The starting design is a nanobody modelled against single-stranded DNA-binding protein from Saccharomycetales, where it lies across several strands and their adjoining loops.

Target sequence: MLRSSLRSFSTSVVRPSFARVSILGTVGNVNFRETKDGVKFINYSLAVDRYAPTEEDGKTTDWFNVSVFDEKQIAAFEKFLKPGVQLLVDADARQRVVADESSDSKYTLTSLKQRHFDVVRYAKRTPTEEEETE

Starting nanobody: EVQLVESGGGVVQPGGSLRLSCAASGFTFSDGLMYWYRQAAGIERELIARIWPSGSIKYVDSVKGRFTISRDNSENTMYLQMNSLRAEDTGLYYCAALLLDFLIRDYYEYWGQGTLVTVSS

The two are predicted to dock like this:
């Protein structure tokens, strides 16, 4: 009897591990980087607000650091990326354990490499641009 | 460990051709921004050609039309086809790689040992 599942792979094969995330967030800091050879990349942060009724203003913010290496995405981001832009981002995730120089403690840094993005909302316009919507 | 190993250098007469190879290991080759540099005696090392993962290629003016850079990601190897060689092309030819790394949100730069090209009659 033919097994018709095309998604059924051999159970004897070890698959590579991966970690991926999807984030709907608001852009914070943006750092446009360029090497001496003209290679561009971007490091930026995404803020994710969540309800936190025990906090002073009723919310708390999680911050994620994202790196962009794809040339086409960098070119697009150079046109519009600034604080306040809202993005839906898909990224690969990796972690690095860093030792605190002044103590025996360690902490974990999570780094994200952008795979894809969608713009959900552009940043607030300057007063001179109010007539040019979207 | 990242390694870049050049080969294919040698002695050739003016007008001749050589093909250099750079065998790479220790990184995902298809992600590498790859470069050829050369260094003549008494001169600073100079970039001569580059090929990036996007397929973007650039040459310095002195080699355009004579040199061709290429890469084979299945063989983890970059090539430099050098035609119409001139005495001033004599030098030590280096392979270099630039690797963007999101774990450090920065980049690394690696160099090979070089392969000697001598153009003399």

CDR3 makes most of the contacts. Binder L98, L100 and Y107 cover target T35, V39, F41 and F69, while binder F102 nestles among target F69, R94, S111, L112 and K113. CDR1 and framework Y37 meet the target around D37 and V39, and CDR2 reaches target E71. Numbering runs sequentially along each chain and follows no antibody scheme.

All structures and binding outcomes here are computed predictions, not measurements. Each mutant is built on and compared with the baseline, the best design so far.

## Mutant 1

Problem: Would L98I be considered an affinity-maturing change?

Solution: Yes, it is predicted to mature affinity, and it joins the baseline. Leucine at this CDR3 position rests against target T35 and V39, while isoleucine in this model keeps only V39. Branching nearer the backbone may fit better, but the contacts do not explain the gain.

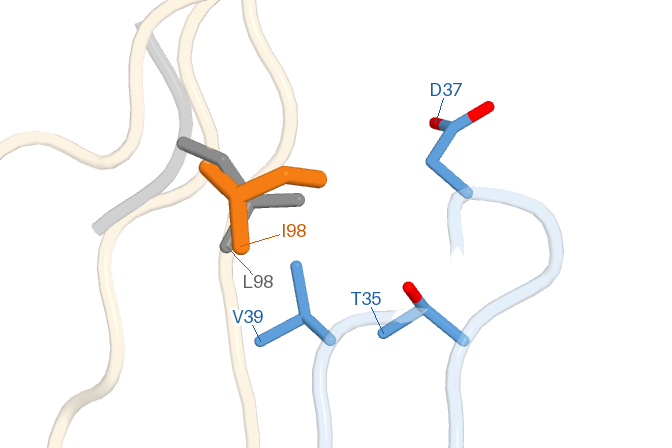
L98I beside target T35, D37 and V39, with the old side chain gray, the new one orange and target residues blue. Here and below, any dashes link polar atoms that lie close in one sampled model; the text goes by what most predictions agree on, which may be fewer bonds.

## Mutant 2

Problem: How would I98F+L100F change the binder's engagement with the target?

Solution: It greatly weakens predicted engagement. Both positions lose target V39: F98 only grazes target D37, and F100 lies against target F41, S67 and F69. Binder Y37 also loses its hydrogen bond to target D37. The rings may be too bulky, though neither can be blamed alone.

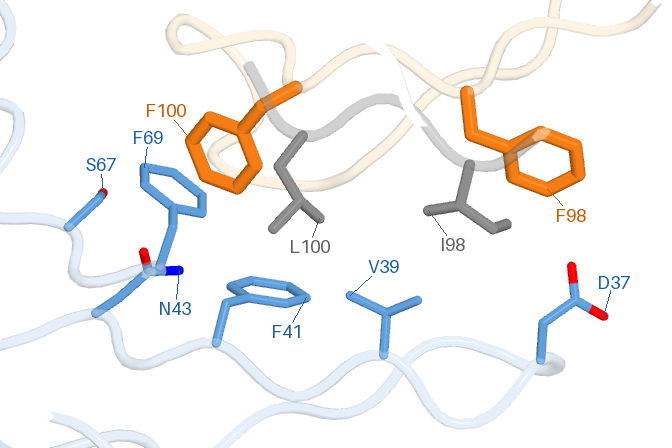
I98F+L100F with target D37, V39, F41, S67 and F69.

## Mutant 3

Problem: Does D101R weaken binding?

Solution: Yes, predicted binding falls sharply. Binder D101 only brushes target F69, yet with arginine, which finds no stable partner, the nanobody sits differently. Aspartate may support the shape of CDR3, since its direct contact explains little.

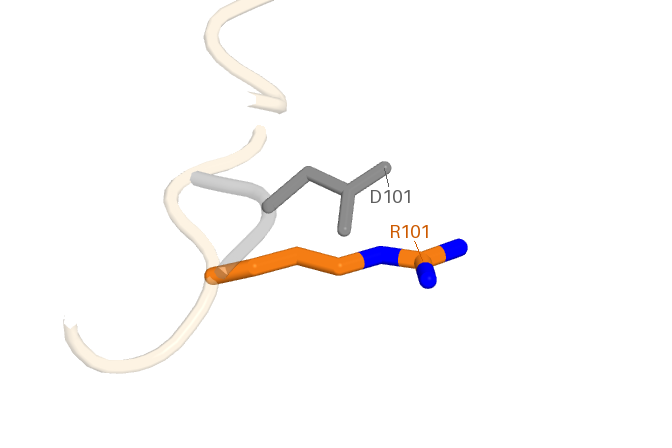
D101R, with the old binder laid onto the new pose and no target residue close enough to draw.

## Mutant 4

Problem: Is D106G bad news for binding?

Solution: Yes, it is very bad news for predicted binding. The salt bridge from binder D106 to target R33 disappears, and glycine scarcely reaches target F41. A new backbone hydrogen bond between binder R105 and target R33 apparently cannot replace the charge pair.

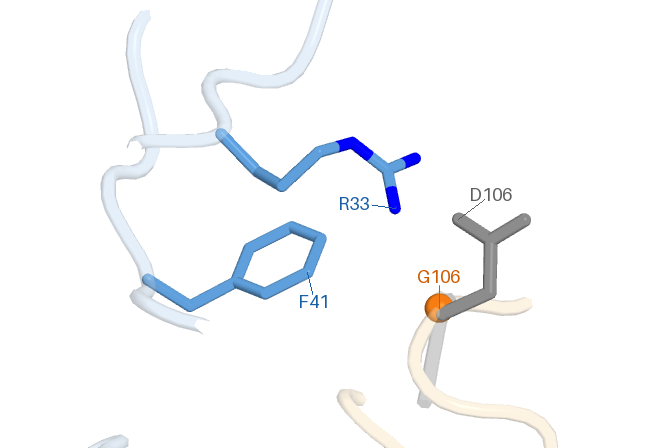
D106G with target R33 and F41.

## Mutant 5

Problem: Would S54D+D106R mature affinity?

Solution: No, it severely erodes predicted affinity, and no reliable pose emerges. In the baseline, binder S54 hydrogen-bonds to target E71 and binder D106 pairs with target R33. Each substitution would bring like charges together, so either or both could be responsible.

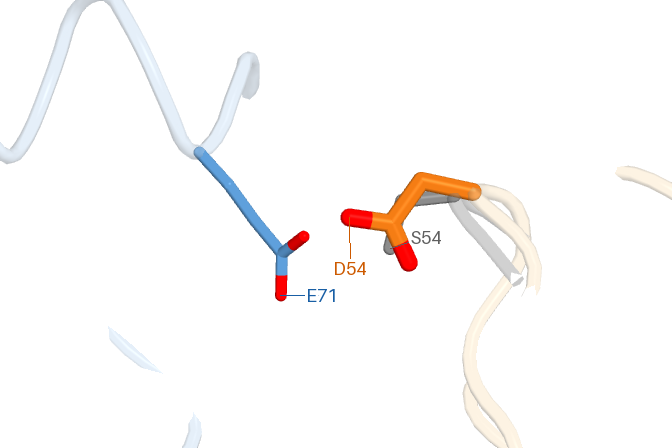
S54D near target E71, with the mutant laid onto the earlier design's pose.

## Mutant 6

Problem: What would I104D do to engagement with the target?

Solution: Modelled engagement becomes much weaker. Binder I104 only skims target R96, whereas aspartate forms a salt bridge with it. Elsewhere, however, binder Y35 and Y37 lose contacts with target D37, and binder W52 leaves target G38. The new charge pair may come at the cost of that loop's fit.

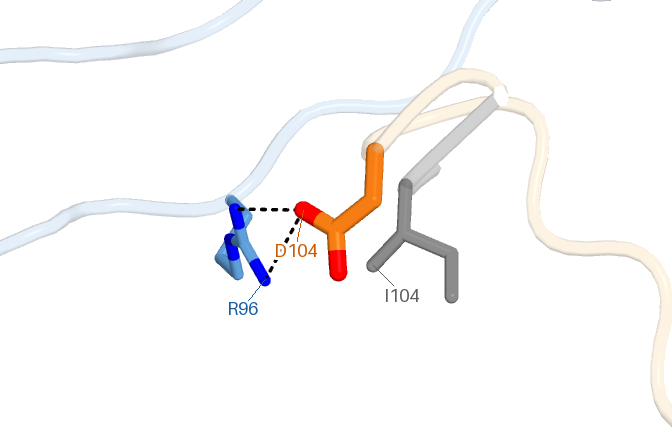
I104D with target R96.

## Mutant 7

Problem: Does I98M weaken binding?

Solution: Yes, it is predicted to weaken binding greatly. Binder I98 sits against target V39, but the methionine mutant cannot be placed with confidence, so its contacts are unknown. A hydrophobic side chain alone seems insufficient here.

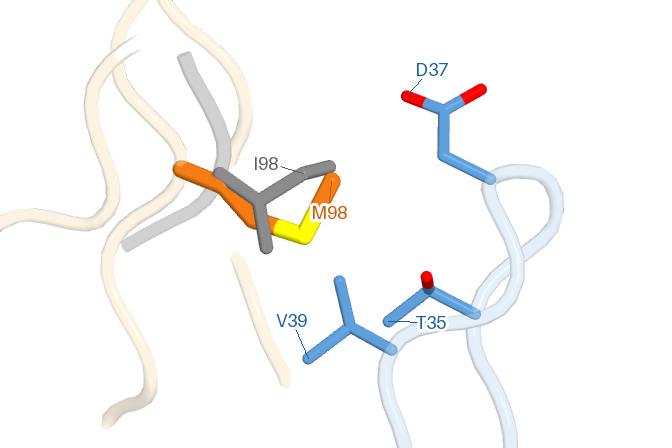
I98M with target T35, D37 and V39.

## Mutant 8

Problem: Would L33Y+L103E be bad news for binding?

Solution: No, it is good news for predicted binding, and both substitutions enter the baseline. In CDR1, Y33 contacts target V39 as leucine does. In CDR3, E103 keeps leucine's packing against target R94 and adds a salt bridge to it. That pairing is a plausible benefit, but neither substitution is tested alone.

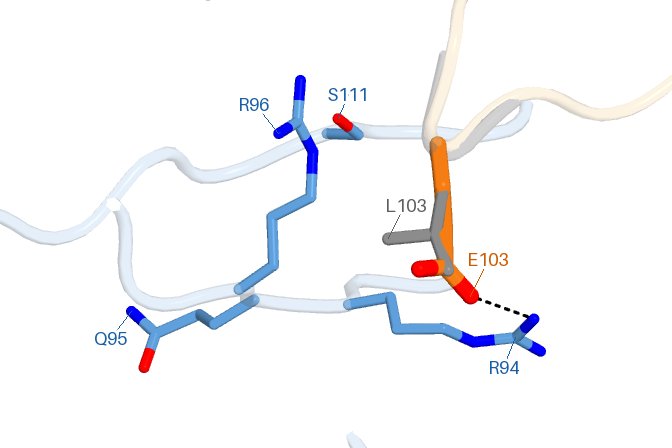
L103E with target R94, Q95, R96 and S111.

## Mutant 9

Problem: Would Y33R count as affinity maturation?

Solution: No, it erodes predicted affinity. The binder's new arginine still touches target V39 and adds a hydrogen bond to the backbone of target F69. These contacts do not explain the loss, though an uncharged side chain may suit the nonpolar valine better.

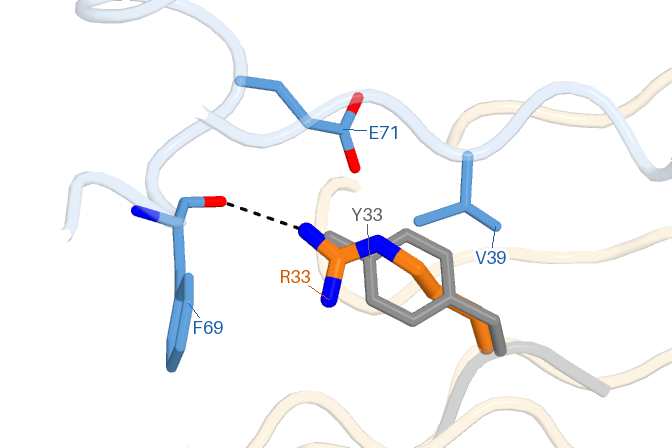
Y33R with target V39, F69 and E71.

## Mutant 10

Problem: How would F102T alter the binder's engagement?

Solution: It weakens computed engagement. Threonine retains target F69 and K113 but gives up packing with R94, S111 and L112, along with the backbone hydrogen bond to S111. Binder E103 also shifts its packing from target R94 to R96. Threonine is probably too small for this site.

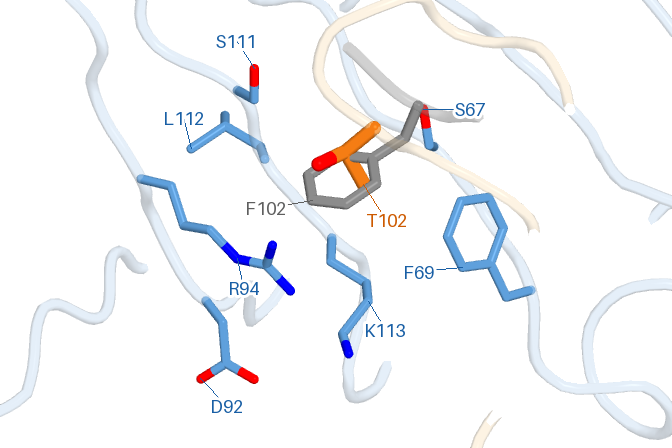
F102T among target F69, R94, S111, L112 and K113.

## Mutant 11

Problem: Does E109F weaken binding?

Solution: No, predicted binding looks about the same, and the baseline keeps E109. Phenylalanine removes a negative charge near target D37 but hardly touches that residue. Binder Y35 and Y37 lose their hydrogen bonds to target D37, and binder I98 loses target V39, perhaps cancelling any relief from repulsion.

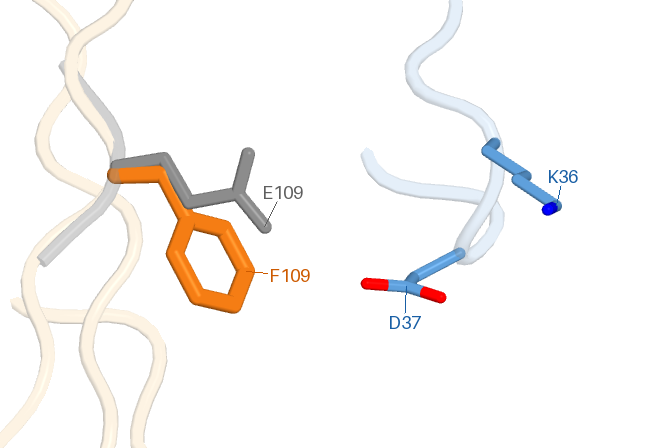
E109F with target K36 and D37.

## Mutant 12

Problem: Is R105P bad news for the binder?

Solution: Yes, predicted binding suffers badly. Binder R105 lies against target N43 and N65 and makes a backbone hydrogen bond to N43. Proline makes only glancing contact with target R33, N43 and S67. Its rigid ring and missing backbone NH probably disrupt this stretch of CDR3.

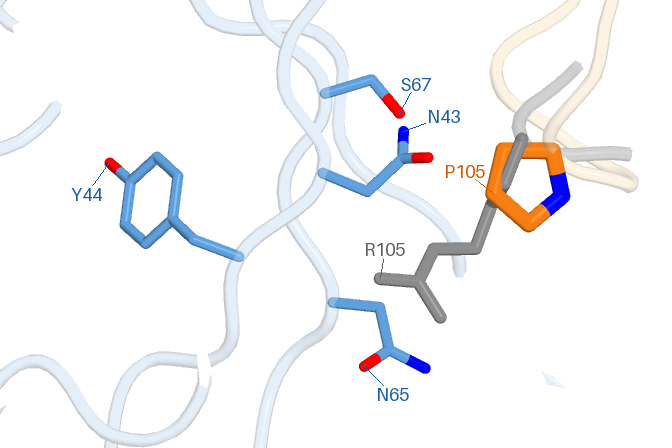
R105P with target N43, Y44, N65 and S67.

## Mutant 13

Problem: Is F102W an affinity-maturing substitution?

Solution: No, predicted affinity stays roughly flat, and the baseline keeps F102. Tryptophan retains phenylalanine's packing partners and adds target D92 and A93, but loses the backbone hydrogen bond to target S111. The site appears to accept either large aromatic residue.

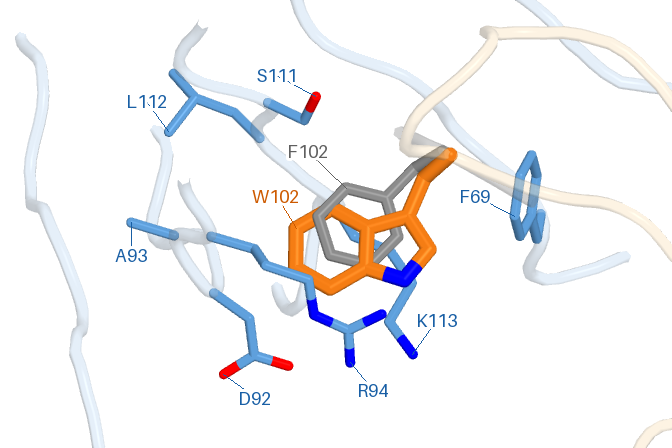
F102W among target F69, D92, A93, R94, S111, L112 and K113.

## Mutant 14

Problem: How would R105Q+Y107N affect engagement?

Solution: It is expected to weaken engagement greatly. Binder Q105 holds target N43 and gains a backbone hydrogen bond to target R33, but loses N65. Binder N107 keeps target T35 but loses F41. Reduced packing by the shorter side chains may be the cause, though their effects cannot be separated.

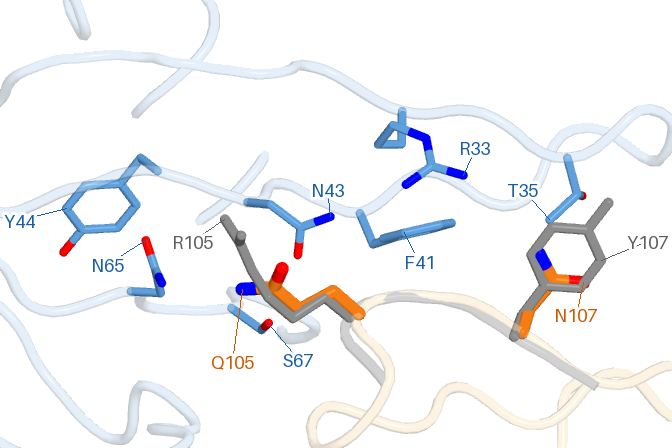
R105Q+Y107N with target R33, T35, F41, N43 and N65.

## Mutant 15

Problem: Does I98R weaken binding?

Solution: Yes, modelled binding drops steeply. In the current baseline, binder I98 contacts target T35, D37 and V39. Arginine forms a salt bridge with D37 but abandons the other two and approaches positively charged target K36. Binder Y37 also loses its hydrogen bond to D37. This position seems to prefer a compact hydrophobic residue.

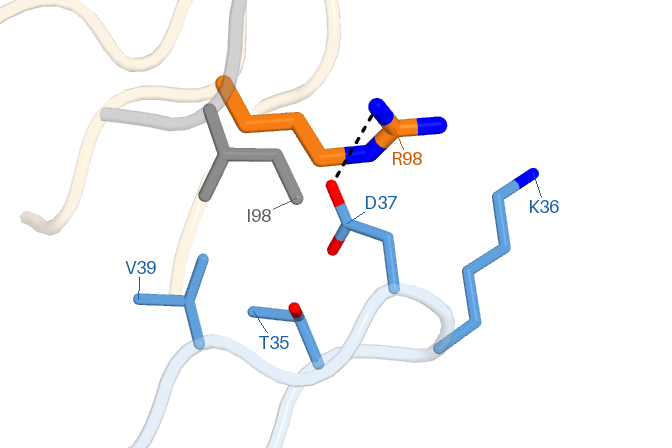
I98R with target T35, K36, D37 and V39.

## Mutant 16

Problem: Is Y35M bad news for binding?

Solution: No, the prediction is good news, and M35 joins the baseline. Tyrosine at this CDR1 position presses against target D37 and hydrogen-bonds to its backbone, while methionine keeps only the packing. A flexible side chain may accommodate the loop better, but the contacts leave the gain unexplained.

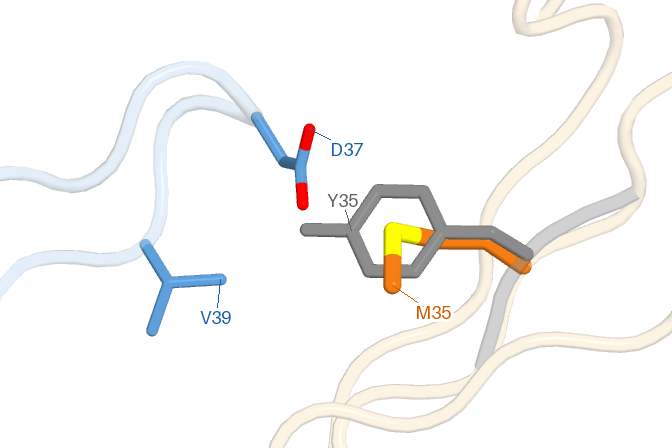
Y35M with target D37 and V39.

## Mutant 17

Problem: Would E103Q+Y107N mature affinity?

Solution: No, predicted affinity erodes severely, and the pose is too uncertain to interpret. Glutamine lacks the charge that pairs binder E103 with target R94, and asparagine lacks the ring that binder Y107 lays against target T35 and F41. Either loss could matter.

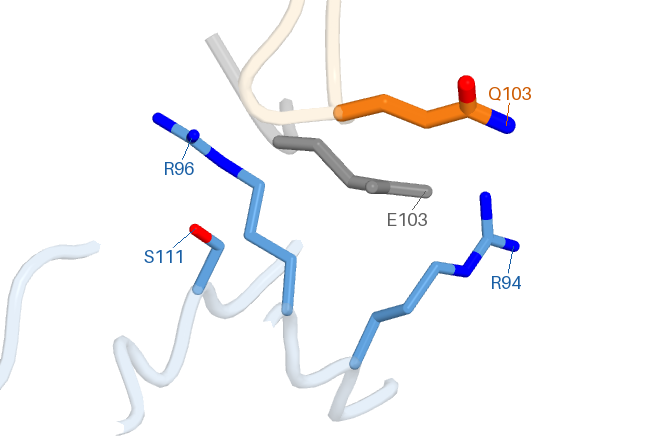
E103Q near target R94, R96 and S111, with the mutant laid onto the earlier design's pose.

## What the target wants

The best design in the series carries L33Y+Y35M+L98I+L103E. It ranks far above the start in predicted binding, and its interface is modelled with confidence.

Final nanobody: EVQLVESGGGVVQPGGSLRLSCAASGFTFSDGYMMWYRQAAGIERELIARIWPSGSIKYVDSVKGRFTISRDNSENTMYLQMNSLRAEDTGLYYCAAILLDFEIRDYYEYWGQGTLVTVSS

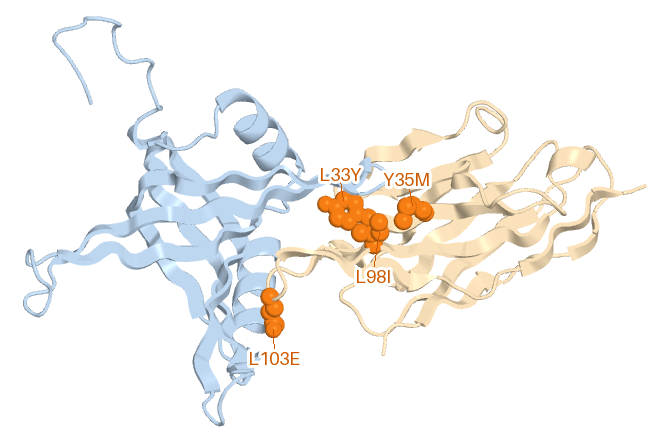
The final complex, with the target pale blue, the binder pale orange and the side chains that differ from the start as orange spheres.

The predictions favor a CDR3 that covers target T35, V39, F41 and F69 with compact hydrophobic I98 and L100 and aromatic Y107. Binder position 102 does best with a large aromatic residue, either phenylalanine or tryptophan. Around this core, acidic binder E103 and D106 pair with target R94 and R33, respectively, and binder R105 lies along target N43 and N65. Binder D101 is worth keeping despite its slight contact.

Outside CDR3, the favored design sets binder Y33 against target V39, binder M35 and Y37 against target D37, and binder W52 and S54 against target E71. Binder positions 54, 100, 103 and 107 change only in paired substitutions, so their individual preferences are less certain.

The predictions disfavor long side chains at binder position 98, arginine at 33 or 101, threonine at 102, aspartate at 104, proline at 105 and loss of the acid at 106. They also warn against gaining a salt bridge while losing contacts with the target loop around D37.